# An antibody Fv and its interface with PemK

The starting design was an antibody Fv modelled against the bacterial growth inhibitor PemK, sitting across a patch of loops and neighbouring strands.

Target sequence: MRGDLVTIAMQGDFGKPRPALVIQANQFNEHGTVTLLPITSTLVAAPLMRVTVQPNAENGLQKPSQVMVDKTMTVKRSKVGPAFGQIDANTLVEVERCLAVFLGVAK

Starting design: VH: QVQLVQSGAEVKKPGASVKVSCKAFGYTFTDYTIHWVRQAPGQGLEWVGWIRPKLGLTNYAQKFQGRVTMTRDTSISTAYMELSRLRSDDTAVYYCARALLLESPFDIWGQGTMVTVSS VL: DIQMTQSPSSVSASVGDRVTIACRASESWSDNLNWYQQRPGKAPQLLIYAASNLQSGVPSRFSGSGSGTDFTLTINSLQPEDFATYYCQQYYYLRATFGGGTKLEIK

Predicted starting complex, target first:
Amino acid sequence: MRGDLVTIAMQGDFGKPRPALVIQANQFNEHGTVTLLPITSTLVAAPLMRVTVQPNAENGLQKPSQVMVDKTMTVKRSKVGPAFGQIDANTLVEVERCLAVFLGVAK
Amino acid sequence: QVQLVQSGAEVKKPGASVKVSCKAFGYTFTDYTIHWVRQAPGQGLEWVGWIRPKLGLTNYAQKFQGRVTMTRDTSISTAYMELSRLRSDDTAVYYCARALLLESPFDIWGQGTMVTVSS
Amino acid sequence: DIQMTQSPSSVSASVGDRVTIACRASESWSDNLNWYQQRPGKAPQLLIYAASNLQSGVPSRFSGSGSGTDFTLTINSLQPEDFATYYCQQYYYLRATFGGGTKLEIK
């Protein structure tokens, strides 16, 4: 579901399974693919392209991490593991704002 | 005084189900993941799965998929593991253990619950 | 899933000896390898976390090292209470896996 944190099974670019944030709207939950943003624990100063998330009981992250707004990806639903957490509403709004700017949808 | 206290020993027949409880004391139950680990007599430790009490999210070892259900009641700080269609090789001590976050070590363990499956 | 192989499966040693126990992962995943001690008839107890960090209350004669696929637990100057079974444990895709255990017996 949108706002869920999942693991994704990747081949190629990452080589390893990675945490990711589901950003696909819930009305498309029956679609054969899932659109999501990867999450990294490698922190950089990149406003609008990185949103920092501190670990807590709801999100389940092990350490401070960043949602990679500039790395939108769509994977087959079979590549998406079970949800392990959920991002808080305020952080999701920030990710949405940054994504709209990054994609040139908002001005 | 942080501890996990499990329900007492159970004797079951093949084909039955068992539900083991694990009550948390001395900490905020919803802040920690609860893992279930079993140990057959004379054998090593085998991971069964985890539950995240805050949201009730679960993940099970493939071997137990379809036979295990993990639940919790946050109002009484208690986690449950139910194993169905029991067979003799399910005879084991079942432990609950807590971990702060996903991929954290198991820093507190329950005392274990012996489940014996015999005809 | 990742396979965790411990060696030796058992070892006989005397009080005062130095003992080293190995744990090998079938592939490199993370350095979040943990060690547990289980005395007969008791629940396991955490000794070492993240390969080398000593859990609070654990004697300094215990140490851990390693990375990638090869990890070790070392006990310097073995004491009578150290005769127990030792397990390594690591996560793979958020699933825990234990090594087969190493039984440490008095000689």

HC and LC denote the binder's heavy and light chains, and residues are numbered sequentially along each chain, not by an antibody convention.

HC Trp50, HC Leu57, HC Leu102 and LC Leu94 gathered around Phe84, on a strand of the target. HC Arg52 hydrogen-bonded to the target backbone at Ala57 and Phe84. Nearby, HC Lys54 lay against target Glu58 and HC Leu101 against target Gln62, while LC Trp29 and LC Tyr93 met Pro17 on another target loop.

All structures and binding effects described here, however plausible, were predicted rather than measured. Each mutant was made from, and compared with, the current lead, which at first was the starting design.

## CDR-L1 beside target Pro17

LC W29I replaced the tryptophan resting on target Pro17 with a smaller, branched side chain. With this mutation, the binder was predicted to bind far less avidly. The mutant could not be placed reliably on the target, so no contacts explained the loss, although a β-branched residue may have suited this loop poorly.

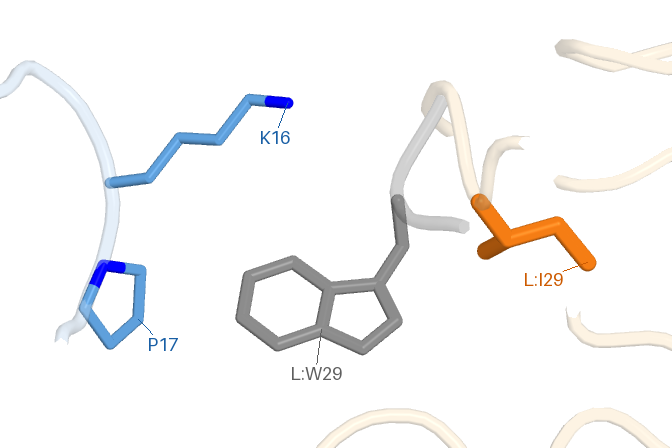
LC W29I overlaid on the lead's pose, with the old side chain in gray, the new one in orange, and target Lys16 and Pro17 in blue. These views use one predicted model apiece and draw its polar contacts as dashes; the text goes by what most predictions agree on, which may be fewer bonds.

LC W29Y exchanged the same ring over target Pro17 for a phenol. Relative to the current lead, this made the Fv a poorer binder in the prediction. The tyrosine left Pro17 and only grazed target Lys16, suggesting that aromatic character alone could not stand in for tryptophan.

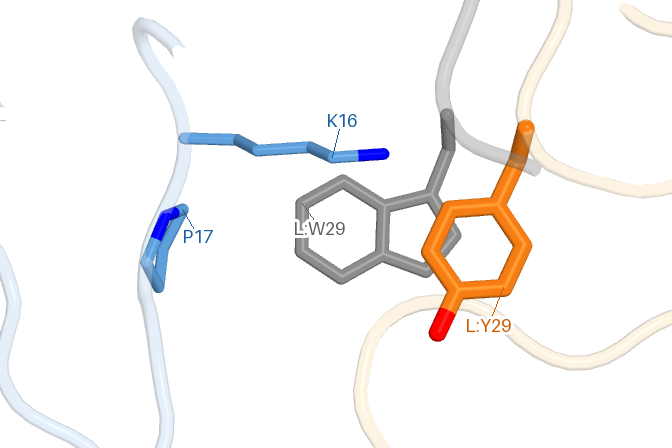
LC W29Y beside target Lys16 and Pro17.

## The heavy-chain loops along target Ala57 to Gln62

HC K54D reversed the charge of the CDR-H2 lysine that lay against target Glu58. The predicted result was far weaker binding. No dependable pose emerged, but repulsion between the new carboxylate and the glutamate was a likely cause.

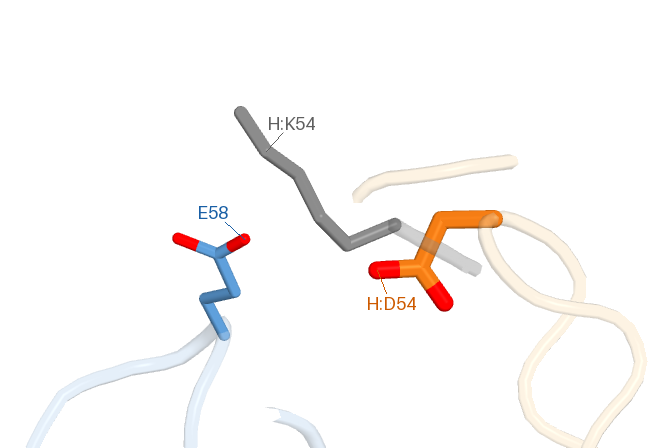
HC K54D beside target Glu58.

HC R52L put leucine in place of the CDR-H2 arginine bonded to the backbone of target Ala57 and Phe84. Against the target, this form was computed to perform far worse than the current lead. Its placement was uncertain. A leucine side chain cannot donate hydrogen bonds, so the link between the target's loop and strand was presumably lost.

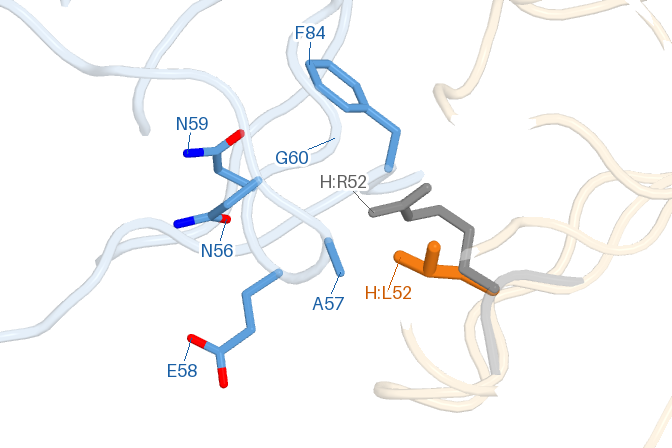
HC R52L overlaid on the lead's pose, with target Asn56 to Gly60 and Phe84.

HC L101Y introduced a ring where a CDR-H3 leucine touched target Gln62. Under this mutation, the predicted affinity hardly moved, and the lead was retained. Tyrosine leaned on Gln62 as leucine had, its extra bulk apparently finding nothing more to engage.

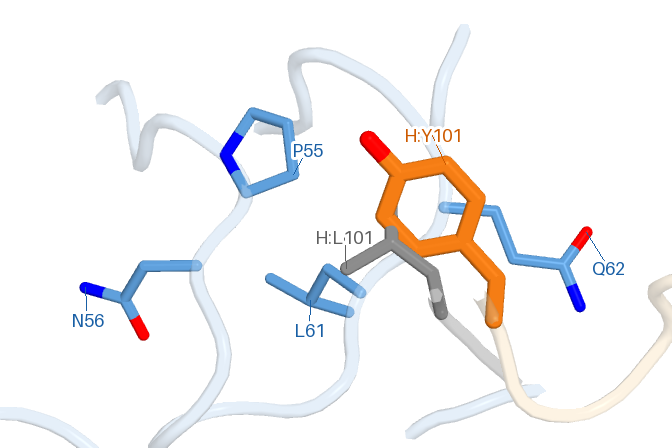
HC L101Y with target Pro55, Asn56, Leu61 and Gln62.

HC K54Y swapped the lysine next to target Glu58 for a neutral aromatic residue. Binding dropped, according to the model, and the mutant had no well-defined pose. The penalty was smaller than with aspartate, consistent with a cost for removing the positive charge and a further cost for reversing it.

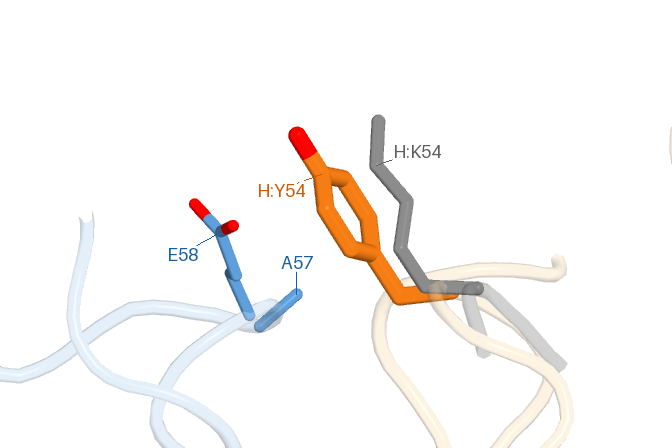
HC K54Y beside target Ala57 and Glu58.

HC R52K substituted another basic residue for the arginine bridging the backbone of target Ala57 and Phe84. With lysine there, the binder was expected to bind far less avidly. The model gave no trustworthy arrangement of the complex. Charge alone seemed insufficient, probably because lysine's amine lacks the reach and planar hydrogen-bonding geometry of a guanidinium group.

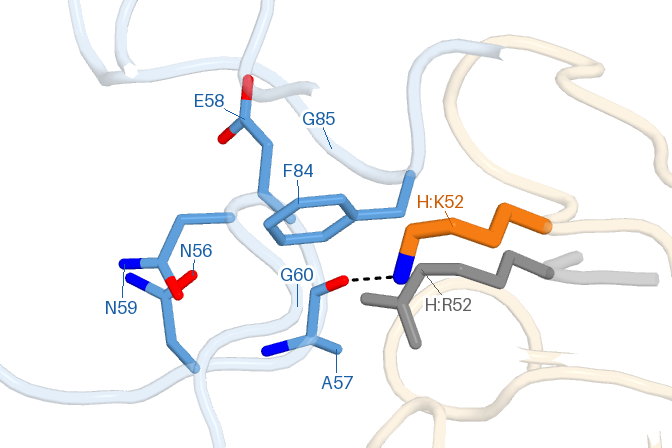
HC R52K with target Asn56 to Gly60, Phe84 and Gly85.

HC L101T replaced the leucine against target Gln62 with a small polar residue. The mutation gave a binder predicted to be about equivalent to the current lead, and it was not kept. Threonine stayed against Gln62 and hydrogen-bonded to it. Such a bond may earn little when both partners must give up water to form it.

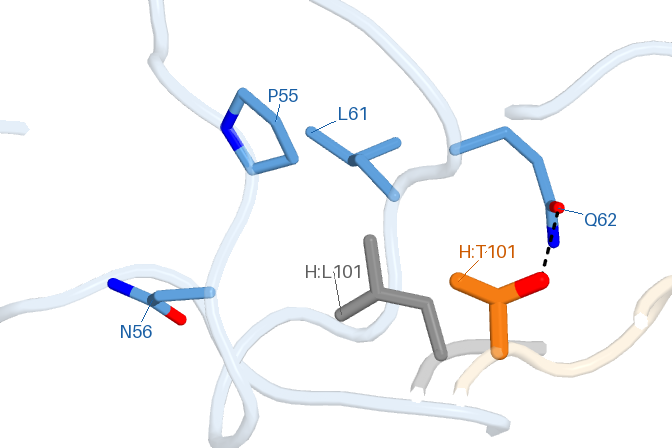
HC L101T with target Pro55, Asn56, Leu61 and Gln62.

HC L55N changed a CDR-H2 leucine that only brushed target Glu58 and Gln86 into an amide of similar size. This mutant bound far worse in the prediction and could not be positioned with confidence. The leucine's faint contacts did not explain so large an effect; it may have helped to shape its own loop.

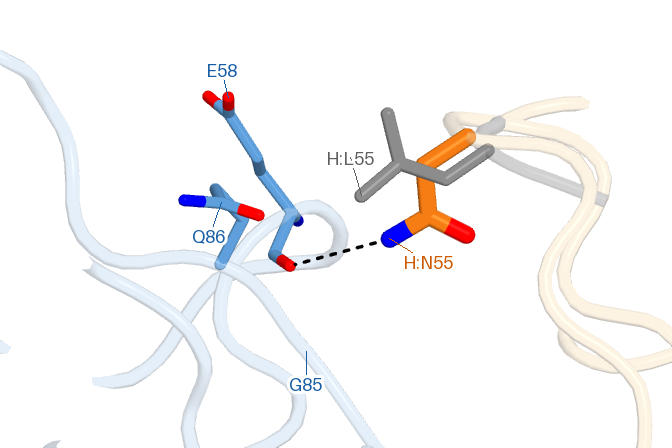
HC L55N near target Glu58, Gly85 and Gln86.

HC R52Y set a phenol where arginine had bonded to the backbone of target Ala57 and Phe84. In the model, this form performed far worse than the current lead. Again no reliable pose resulted. Hydrophobic, basic and aromatic replacements had all fared badly, which pointed to a need for arginine's particular hydrogen bonds.

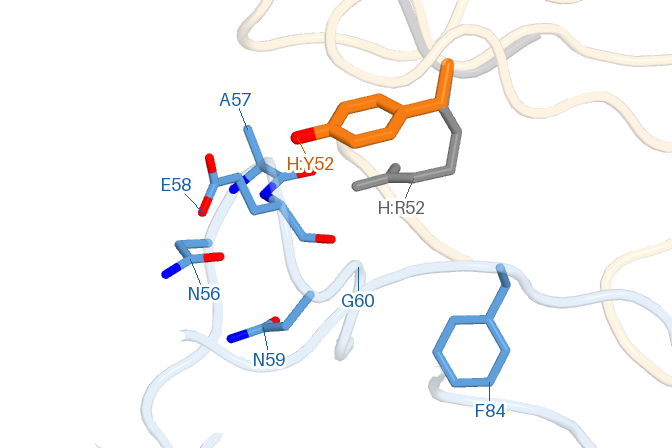
HC R52Y overlaid on the lead's pose, with target Asn56 to Gly60 and Phe84.

## Around target Lys16, Glu58 and Gln62

LC W29D placed a short acidic side chain where tryptophan covered target Pro17. The computed affinity stayed about where it was, and the lead did not change. Aspartate gave up Pro17 and made only glancing contact with target Lys16. Attraction to that lysine may have offset the lost packing, a compensation unavailable to isoleucine or tyrosine, although no salt bridge was seen.

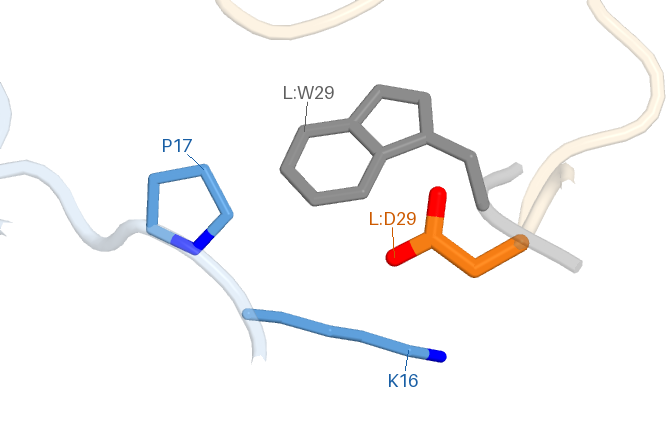
LC W29D beside target Lys16 and Pro17.

HC L101R exchanged the leucine on target Gln62 for a long, positively charged side chain. Binding rose, according to the model, and this mutant became the current lead. The arginine lay along target Asn56, Gly60, Leu61 and Gln62 and hydrogen-bonded to the Leu61 backbone, while HC Ser104 gained a hydrogen bond to target Gln62. The benefit probably came from engaging a stretch of the loop, where leucine, tyrosine and threonine had reached only Gln62.

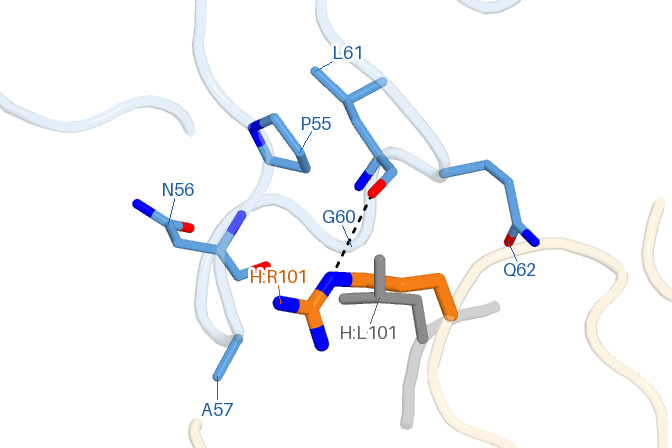
HC L101R with target Asn56, Gly60, Leu61 and Gln62.

HC S104T added a methyl group to the CDR-H3 serine now bonded to target Gln62. With this mutation, the binder was expected to bind much as before, so serine stayed. Threonine scarcely reached Gln62, and LC Tyr93 lost a contact with target Ala9. Neither that contact nor the serine's hydrogen bond appeared to contribute much.

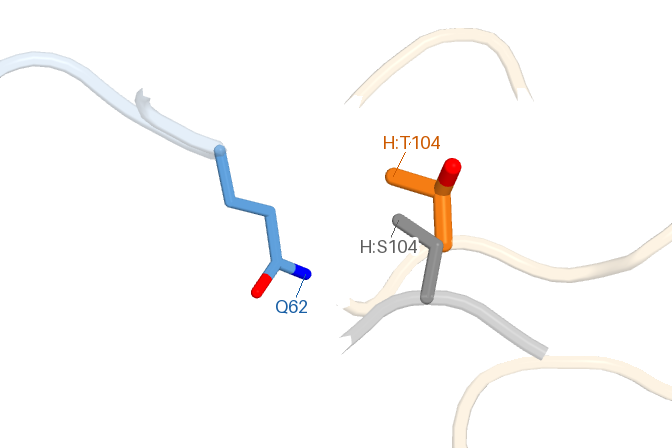
HC S104T beside target Gln62.

HC L55R put a positive charge in place of the leucine that, in the current lead, rested against target Glu58. The mutation made the Fv a poorer predicted binder. Arginine formed a salt bridge with Glu58 and both touched and hydrogen-bonded to target Gln86, while LC Tyr93 left target Ala9. These contacts did not account for the decline. Taken with the asparagine result, it suggested that the position preferred a nonpolar side chain, even with polar partners in reach.

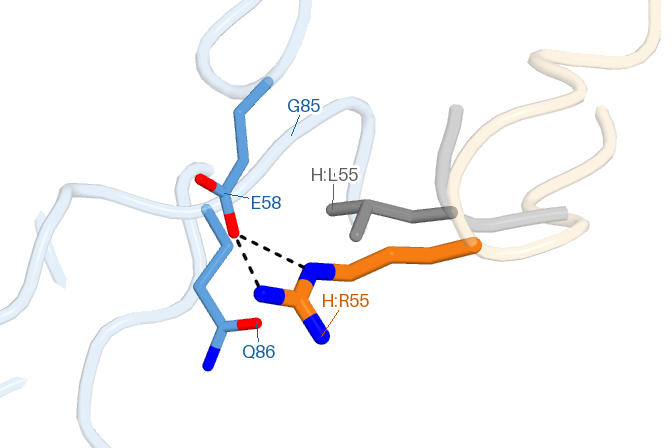
HC L55R with target Glu58, Gly85 and Gln86.

HC R101M substituted a flexible, uncharged side chain for the arginine that spanned target Asn56, Gly60, Leu61 and Gln62. The prediction for this mutant was weaker binding. Methionine touched only Gln62. Also lost were a backbone hydrogen bond between HC Leu102 and target Gly60, the bond from HC Ser104 to target Gln62, and the contact of LC Tyr93 with target Ala9. The guanidinium group had probably helped to hold CDR-H3 against the target loop.

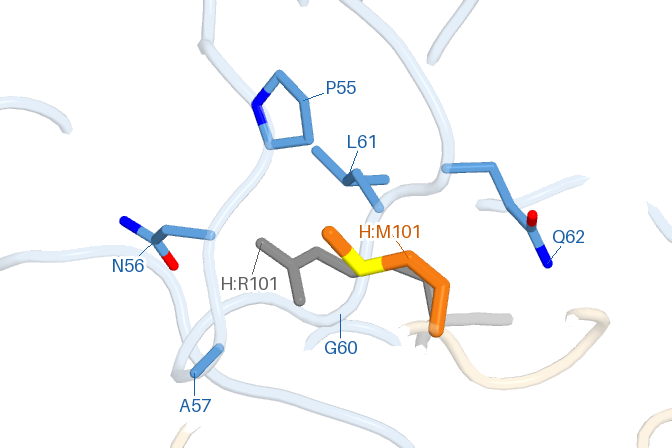
HC R101M with target Asn56, Gly60, Leu61 and Gln62.

HC R101S replaced the same arginine, with its bond to the target Leu61 backbone, by a short hydroxyl-bearing residue. This form was computed to perform worse than the current lead. Serine just skimmed target Gln62, and the hydrogen bonds of HC Leu102 and HC Ser104 again disappeared. The position seemed to reward length and hydrogen bonding together.

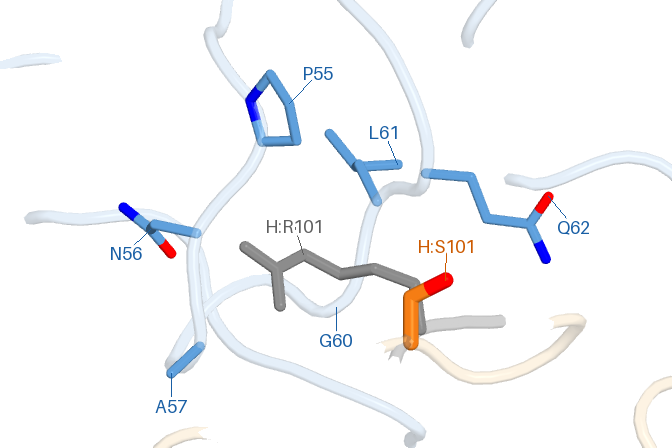
HC R101S with target Asn56, Gly60, Leu61 and Gln62.

## CDR-L3 and its surroundings

LC Y91N converted a CDR-L3 tyrosine that had no persistent contact with the target into a smaller amide. Under this mutation, the predicted affinity moved sharply upward, and the mutant became the current lead. Asparagine made no lasting contact either, but the interface shifted. LC Tyr92 settled against target Lys16 and hydrogen-bonded to the Pro17 backbone, and HC Asn59 met target Pro82. Meanwhile LC Tyr93 left target Ala9 and Pro17, and LC Leu94 left target Thr7. The effect was presumably indirect, with removal of the ring letting CDR-L3 seat differently.

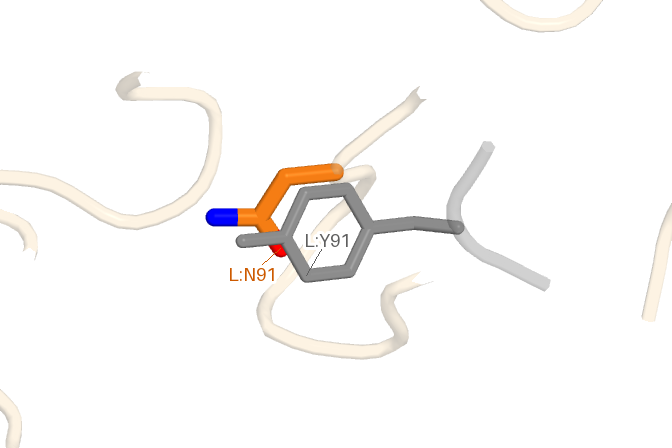
LC Y91N, with no target residue close enough to be drawn.

LC Y92S removed the adjacent ring, from the tyrosine that lay against target Lys16 and Pro17 and bonded to the Pro17 backbone. Modelled binding rose, and the mutation was carried forward. Serine retained contact with Pro17. HC Glu103 gained a salt bridge with target Lys16, HC Arg101 bonded to the backbone of target Asn56, and HC Arg52 closed against target Phe84. In exchange, HC Arg52 and HC Leu102 lost hydrogen bonds to the target backbone at Glu58 and Gly60, respectively, and HC Leu55 left target Gln86. The smaller side chain may have freed Lys16 to pair with the heavy chain.

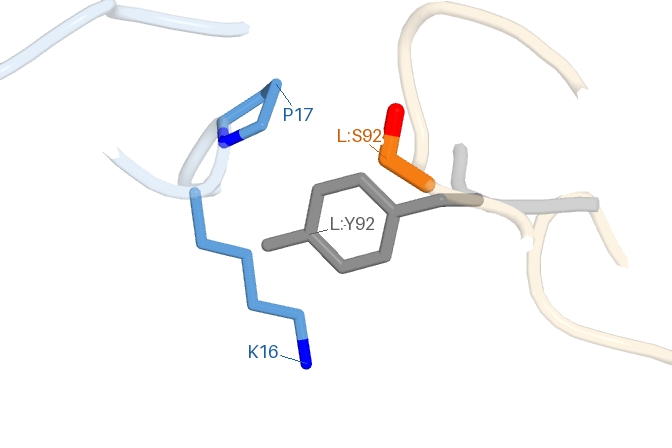
LC Y92S beside target Lys16 and Pro17.

## The interface as a whole

The best design of the series combined HC L101R, LC Y91N and LC Y92S. It was predicted to bind far better than the starting design, and its interface was modelled with confidence.

Final design: VH: QVQLVQSGAEVKKPGASVKVSCKAFGYTFTDYTIHWVRQAPGQGLEWVGWIRPKLGLTNYAQKFQGRVTMTRDTSISTAYMELSRLRSDDTAVYYCARALRLESPFDIWGQGTMVTVSS VL: DIQMTQSPSSVSASVGDRVTIACRASESWSDNLNWYQQRPGKAPQLLIYAASNLQSGVPSRFSGSGSGTDFTLTINSLQPEDFATYYCQQNSYLRATFGGGTKLEIK

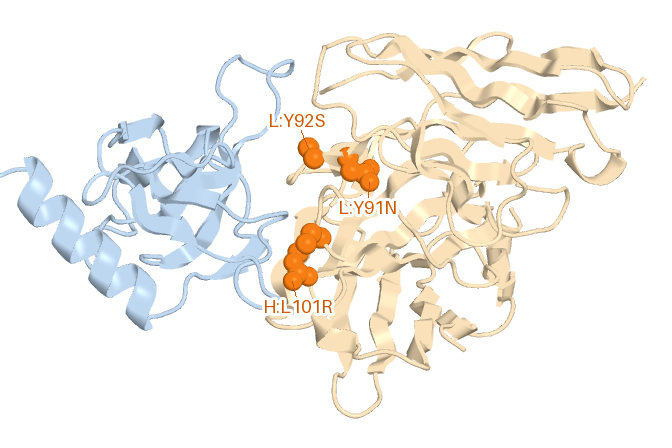
The final complex, with PemK in pale blue, the binder in pale orange, and the side chains that differ from the start as orange spheres.

The predictions favored a binder that surrounded target Phe84 with nonpolar side chains and hydrogen-bonded to the nearby backbone. HC Trp50, HC Leu57, HC Leu102 and LC Tyr93 supplied that packing in the final design, although none was varied. Arginine was preferred at HC 52, bonding to target Ala57 and Phe84, and at HC 101, bonding to target Asn56 and Leu61. Beside target Glu58, the favored pair was a positive lysine at HC 54 and a nonpolar leucine at HC 55.

On the light chain, the predictions favored small polar residues over tyrosine at LC 91 and LC 92, an arrangement in which HC Glu103 paired with target Lys16. LC 29 accepted tryptophan or aspartate, but isoleucine and tyrosine carried a cost. The other changes they weighed against were replacing either of those arginines, removing or reversing the charge at HC 54, and making HC 55 polar, even when that added a salt bridge.